# Tuning a minibinder against a DUF86 protein

The target is a DUF86 domain-containing protein from Methanosarcinaceae, possibly just one domain of it. Its binding site spans helices and neighbouring loops, mixing hydrophobic and charged side chains.

Target sequence: MRSPLLYLSEMLDSSRNIKDFLQGMEKETFLKDEKTRSAVAHQLLILGEASKAIPADIKSRAPNLDWKGMACLLYTSPSPRD

The starting minibinder, 85 residues long: DDEEEELYDLIWDILMEGAIPANEERDEEILSRLRALRRSGSSPFGILQGLYILDLGDRARDTSDPAAQRRNRRLLARVLEILRQ

Structure prediction before any mutation:
């Protein structure tokens, strides 16, 4: 069984990876660059999957977050990727 | 396709423009857009909310600019209070 801290770390890493992917780009370029958008979508999938693995006792320490919505977004998203 | 474009537009605004220290007005605009997504039942709401909170948390923990850190800590506390409703 993996440590809950590893799943939290994966979520943070995914968010930071997206920021790294976008550094040095302009917004208009990003919005038209299918390769970068695909890389971002992959990181969002990783983030959502990691959030599913967070134990309930950890989630209860941040009850104000929409943990369920985070986990469900990637497969219920109107995004054409799904 | 308009919903997909809104997703990536908001990802950019959350992660790239929200990193600027003096952006409380922009954070309010981001929060307004997130609330609109929740009201419309748009599926990207949860992941975008998560991204915003993760990024704001990183900004609140960043010690490289103490004034920005204090500002971001206050904003994080306010955002978490709003989410309690």
């Amino acid at each position: 069984m993996r440590s809950p801290l590893l799943y939290l770390s994966e979520m943070l890493d995914s968010s930071r990876n997206i920021k790294d992917f976008l550094q040095g780009m302009e917004k208009e370029t990003f919005l038209k660059d299918e390769k970068t958008r695909s890389a971002v979508a992959h990181q969002l999938l990783i983030l959502g999957e990691a959030s599913k693995a967070i134990p309930a006792d950890i989630k209860s320490r941040a009850p104000n977050l929409d943990w369920k919505g985070m986990a469900c977004l990637l497969y219920t998203s109107p995004s054409p990727r799904d | 396709d308009d919903e997909e474009e809104e997703l990536y537009d908001l990802i950019w605004d959350i992660l790239m423009e929200g990193a600027i220290p003096a952006n409380e007005e922009r954070d309010e605009e981001i929060l307004s857009r997130l609330r609109a997504l929740r009201r419309s039942g748009s599926s990207p709401f949860g992941i975008l909310q998560g991204l915003y909170i993760l990024d704001l948390g990183d900004r609140a923990r960043d010690t490289s600019d103490p004034a920005a850190q204090r500002r971001n800590r206050r904003l994080l506390a306010r955002v978490l209070e709003i989410l309690r409703q």

Every structure and binding change here comes from computation, not measurement. Each trial is compared with the working design, the best so far, and all swaps are in the binder.

## 1. Position 1

Problem: Is it true that D to S at position 1 leaves binding unaffected?

Solution: Yes, predicted binding is essentially unaffected. D1, at the binder's loop-like tip, has no steady partner, while S1 makes a backbone hydrogen bond to target D82. A bond between chain ends may be worth little. D1 stays.

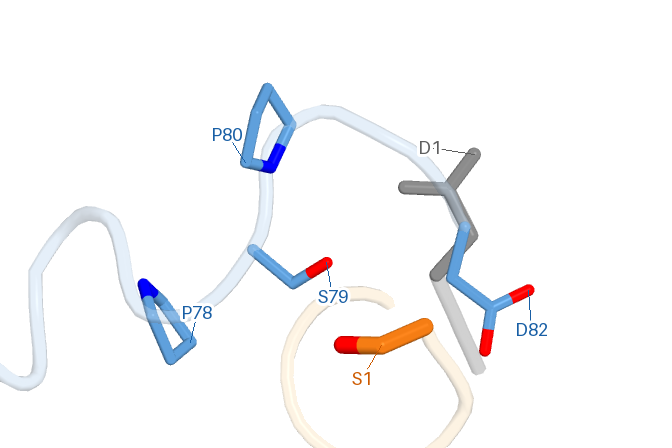
D to S at position 1, with the old side chain gray, the new one orange, and target P78, S79, P80 and D82 blue. Throughout, dashed lines are the polar contacts of just the one model drawn; the description keeps to bonds found in a majority of the models.

## 2. Position 5

Problem: With E to R at position 5, does the binder hold on as well as before?

Solution: Yes, and even better, by prediction. In helix 1, E5 forms a salt bridge with target R37, whereas R5 only grazes target L31. Elsewhere, binder Q49 and L83 gain contacts with the target's N64–D66 loop, so the benefit may be indirect. R5 joins the working design.

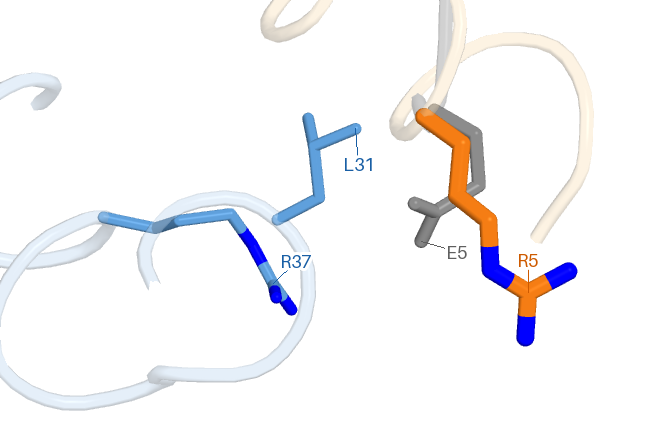
E to R at position 5, with target L31 and R37.

## 3. Position 4

Problem: Does E to W at position 4 make a weaker or stronger partner?

Solution: Weaker, the model suggests. E4, in helix 1, now hydrogen-bonds to target Y75. W4 rests against target T76 and S77 instead, and binder Q49 loses its bonds to the target backbone. The added bulk apparently cannot replace those polar links. E4 stays.

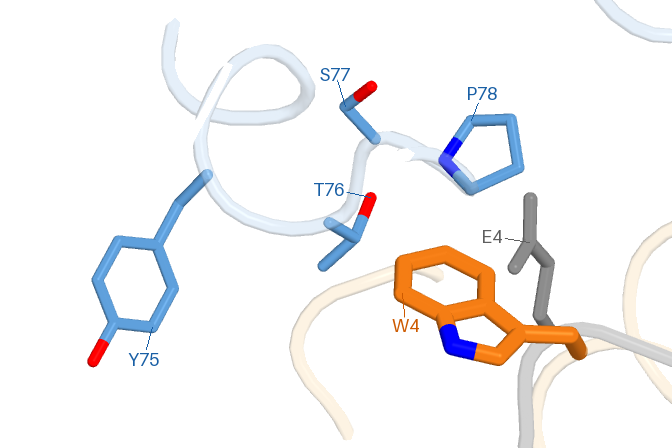
E to W at position 4, with target Y75, T76, S77 and P78.

## 4. Position 46

Problem: Could you say whether G to M at position 46 is favourable?

Solution: No, it is predicted to be very unfavourable. G46, in helix 3, skims target D66, G69 and M70. M46 presses against target G69 and L73, while binder I11, F45 and I47 lose contacts. A long side chain probably wedges the surfaces apart. G46 stays.

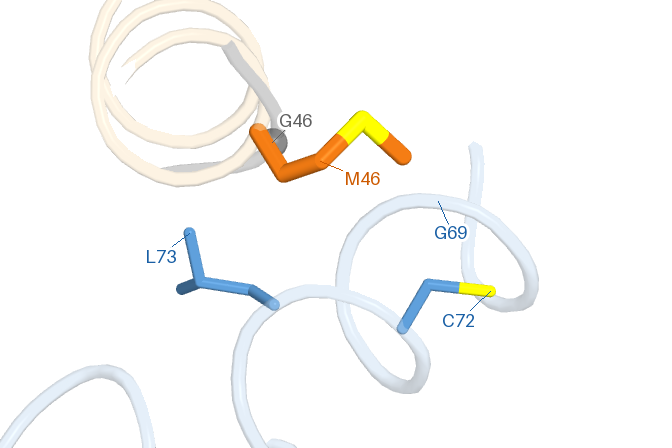
G to M at position 46, with the old binder laid onto the new pose and target G69, C72 and L73.

## 5. Position 8

Problem: Is it true that Y to L at position 8 leaves binding unaffected?

Solution: No, predicted binding drops sharply. Y8, in helix 1, lies against target F30, R37 and V40. L8 keeps F30 and R37 but misses V40, which binder I11 also loses. Leucine seems too small to replace the ring. Y8 stays.

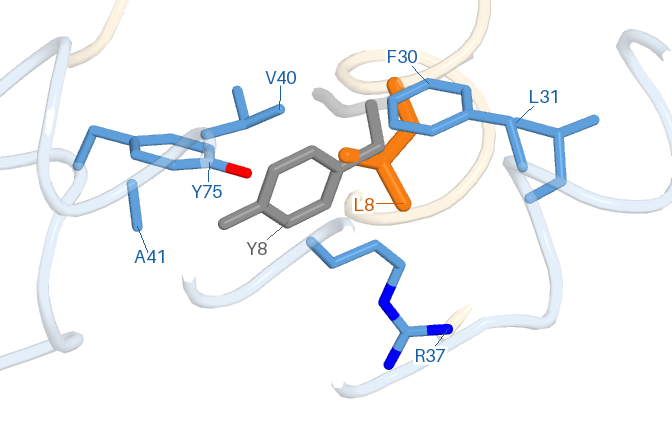
Y to L at position 8, with target F30, R37, V40 and their neighbours.

## 6. Position 45

Problem: With F to L at position 45, does the binder hold on as well?

Solution: No, its modelled hold is far weaker. F45, in helix 3, leans on target D66, but L45 finds no lasting contact. Binder Q49 also loses its bonds to the backbone of target N64 and D66, so the ring may help seat that loop. F45 stays.

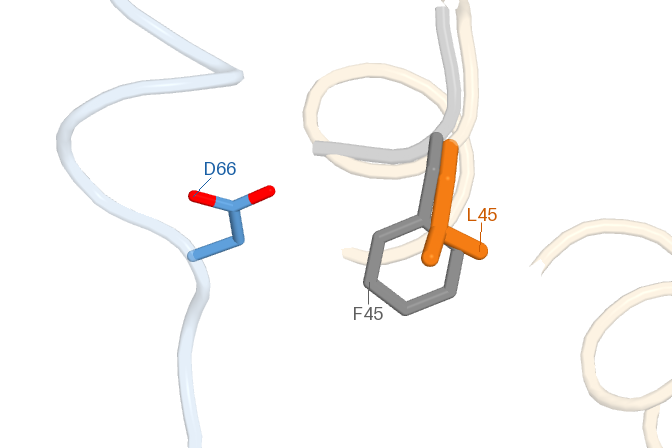
F to L at position 45, with target D66.

## 7. Position 4

Problem: Is the variant with E to D at position 4 a weaker or stronger partner?

Solution: Weaker, in the prediction. D4 keeps the charge but loses the hydrogen bond to target Y75 and only brushes target R37. Binder Q49's bond to target N64 goes too. Aspartate probably lacks the reach, and E4 stays.

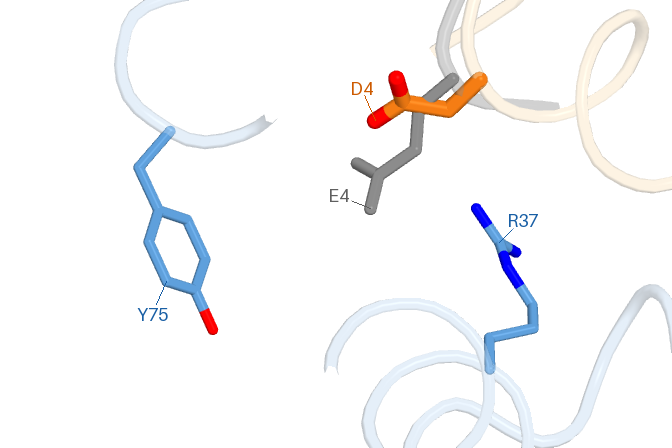
E to D at position 4, with target R37 and Y75.

## 8. Positions 4, 45 and 55

Problem: Are E to K at position 4, F to M at position 45 and D to I at position 55 favourable together?

Solution: No, they are computed to be very unfavourable. The swaps remove the residues that meet target Y75 and D66, along with helix 3's salt bridge from D55 to target K19. The variant cannot be placed reliably, so its contacts are unknown and no single swap takes the blame. None is kept.

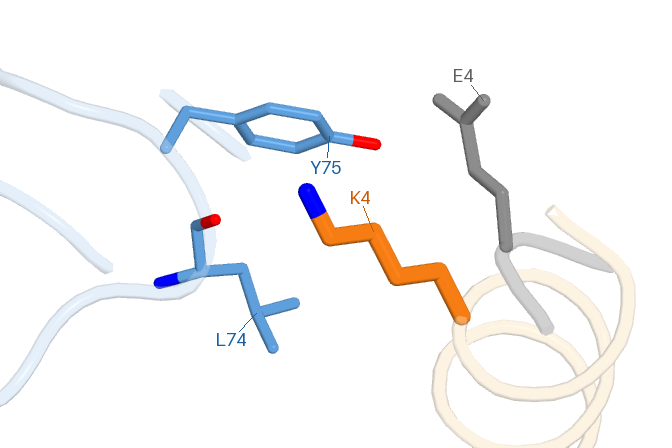
E to K at position 4, with the variant laid onto the earlier pose and target L74 and Y75.

## 9. Position 83

Problem: Is it true that L to Y at position 83 leaves binding unaffected?

Solution: No, predicted binding rises. Both residues, in helix 4, sit against target N64, L65 and D66, and binder I47 gains contact with target Y75. A broad ring with a polar tip may suit this partly polar loop better. Y83 joins the working design.

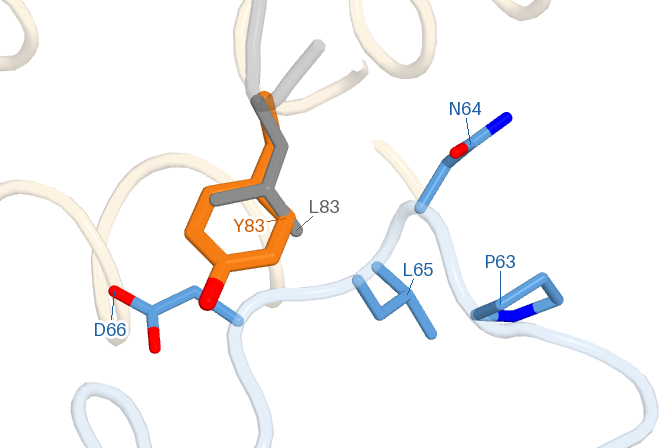
L to Y at position 83, with target P63, N64, L65 and D66.

## 10. Position 80

Problem: With L to M at position 80, does the binder hold on as well?

Solution: Yes, just as well in the model. Both side chains, in helix 4, touch target N64 and L65, though binder Q49 slips off L65. Either hydrophobic residue seems adequate. L80 stays.

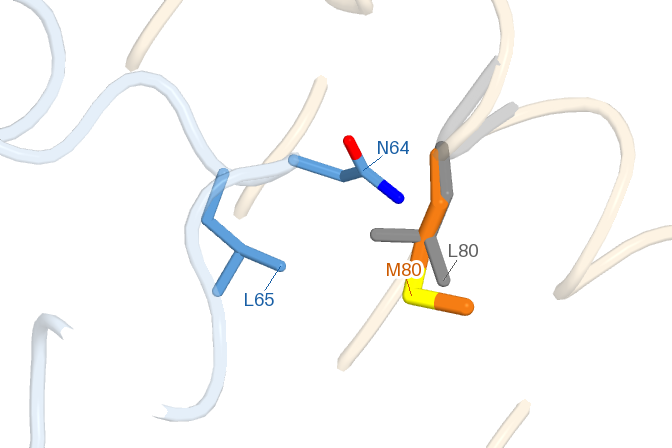
L to M at position 80, with target N64 and L65.

## 11. Positions 5, 55 and 58

Problem: Do R to W at position 5, D to E at position 55 and D to V at position 58 make a weaker or stronger partner?

Solution: Apparently neither, by prediction. W5 sits more fully on target L31, and E55 preserves the salt bridge with target K19. In helix 3, V58 gives up D58's bridge to target R16 and only grazes target L12 and K19. Gains and losses may cancel, and none of the swaps is kept.

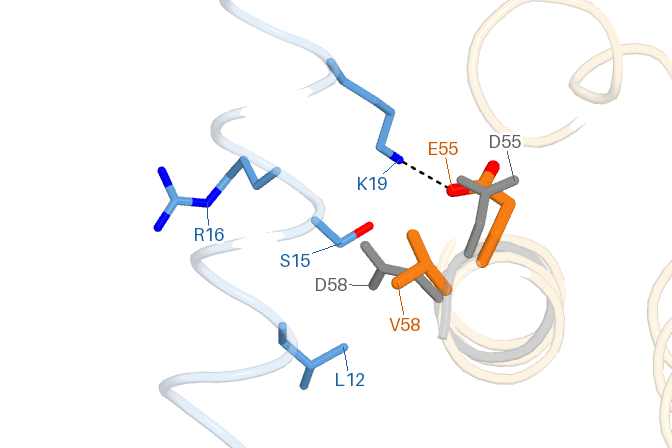
D to E at position 55 and D to V at position 58, with target L12, S15, R16 and K19.

## 12. Position 59

Problem: Could you say whether R to E at position 59 is favourable?

Solution: It is predicted to be neutral. In helix 3, R59 puts a positive charge near target K19, and E59 turns that into a salt bridge, while binder L15 loses touch with K19. Perhaps the lysine, already paired with binder D55, gains little from another acid. R59 stays.

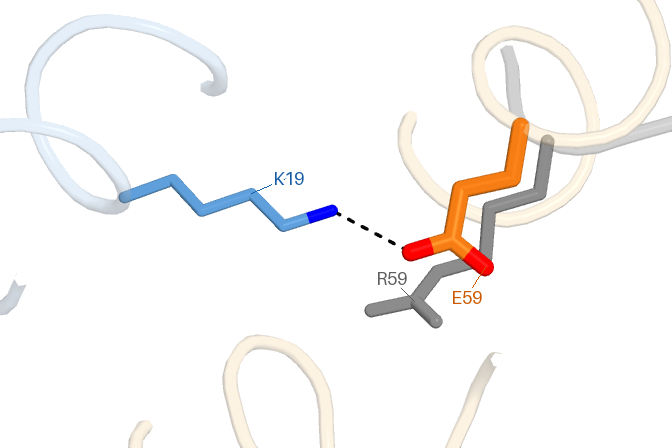
R to E at position 59, with target K19.

## 13. Position 8

Problem: Is it true that Y to S at position 8 leaves binding unaffected?

Solution: No, computed binding falls steeply. S8 reaches target F30 but neither R37 nor V40. As with leucine, the smaller side chain probably leaves this patch underfilled. Y8 stays.

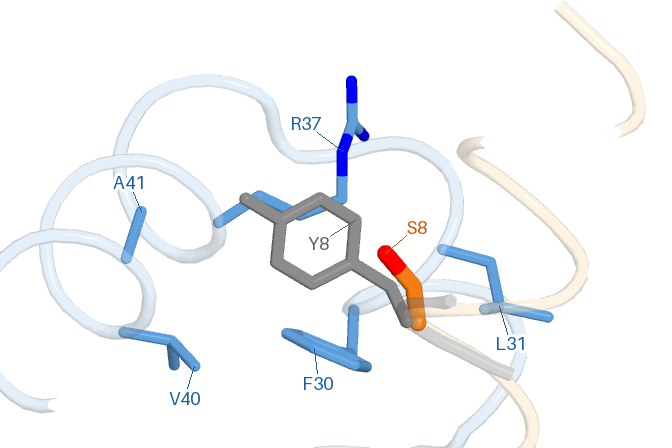
Y to S at position 8, with target F30, R37, V40 and their neighbours.

## 14. Positions 8, 61 and 83

Problem: With Y to A at position 8, R to Q at position 61 and Y to A at position 83, does the binder hold on as well?

Solution: No, it is expected to hold on less well. A8 retains only target F30, and A83 hardly reaches target N64 and D66. In helix 3, Q61 removes a like charge near target R16 but finds no partner. The missing rings plausibly cause the drop, though their effects cannot be separated here. None of the swaps is kept.

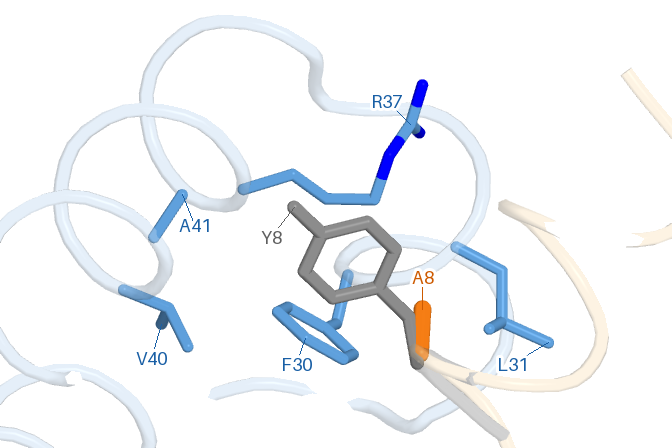
Y to A at position 8, with target F30, R37, V40 and their neighbours.

## 15. Positions 1, 7 and 43

Problem: Do D to S at position 1, L to F at position 7 and S to P at position 43 make a weaker or stronger partner?

Solution: Stronger, according to the model. S1 meets target D82. In helix 1, L7 only skims target Y75, whereas F7 nestles against both Y75 and L44. In a binder loop, S43's faint contacts with target G69 and Y75 give way to P43 resting on L74. Since S1 alone was neutral, the added hydrophobic contact may explain the gain, but neither F7 nor P43 is tested separately. All three join the working design.

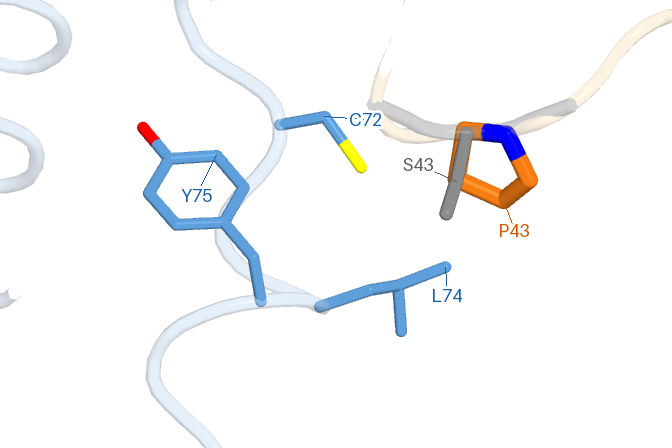
S to P at position 43, with target C72, L74 and Y75.

## 16. Position 12

Problem: Is W to Y at position 12 a favourable change?

Solution: The prediction is neutral. W12, in helix 1, covers target L22, M25, E26, K27 and F30. Y12 lets go of L22 but hydrogen-bonds to the backbone of M25 and K27, seemingly an even trade. W12 stays.

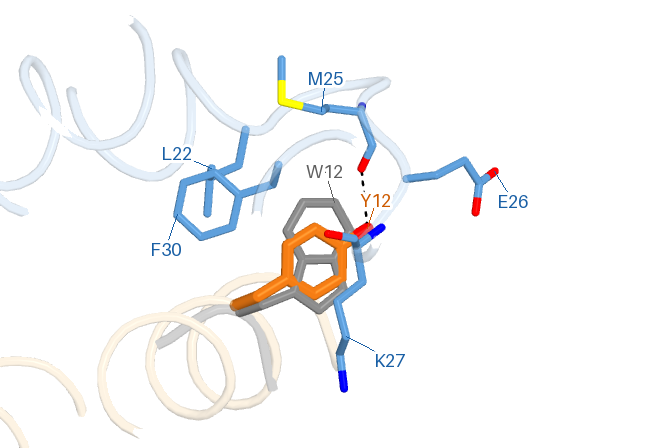
W to Y at position 12, with target L22, M25, E26, K27 and F30.

## The final design

The best design comes from trial 15 and carries S1, R5, F7, P43 and Y83. Its predicted binding is far better than the start's, with a confidently modelled interface.

Final sequence: SDEEREFYDLIWDILMEGAIPANEERDEEILSRLRALRRSGSPPFGILQGLYILDLGDRARDTSDPAAQRRNRRLLARVLEIYRQ

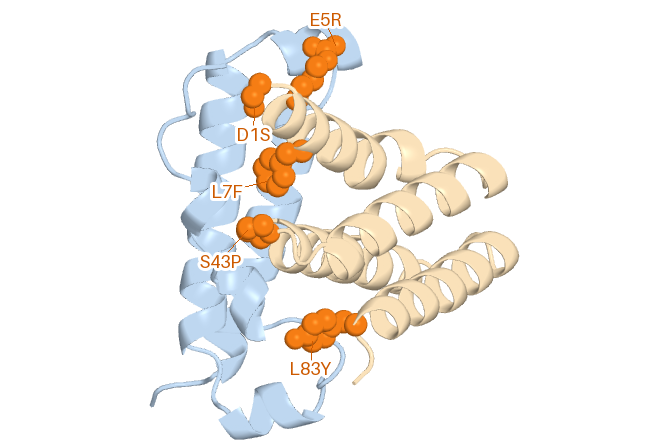
The final complex, with the target pale blue, the binder pale orange and changed side chains as orange spheres.

## What this target wants

The predictions favour aromatic rings on binder helix 1: Y8 against target F30 and R37, and W or Y at position 12 beside target K27. They also favour F7 and P43, tested together, near target L74 and Y75. Binder I11, L15, I47, L51 and L54 supply further hydrophobic contact, though they are never varied.

At the target's N64–D66 loop, the model prefers F45 and Y83, accepts L or M at position 80, and often loses Q49's hydrogen bonds in poorer variants.

Among charged positions, it prefers R to E at position 5, where R5 ends up paired with target E28. It prefers E to W or D at position 4, although E4 has no steady contact in the final complex. Binder acids face target K27, K19 and R16, but another at position 59 brings no predicted gain.

Above all, the predictions argue against shrinking the rings at positions 8 and 45, or putting bulk in place of G46.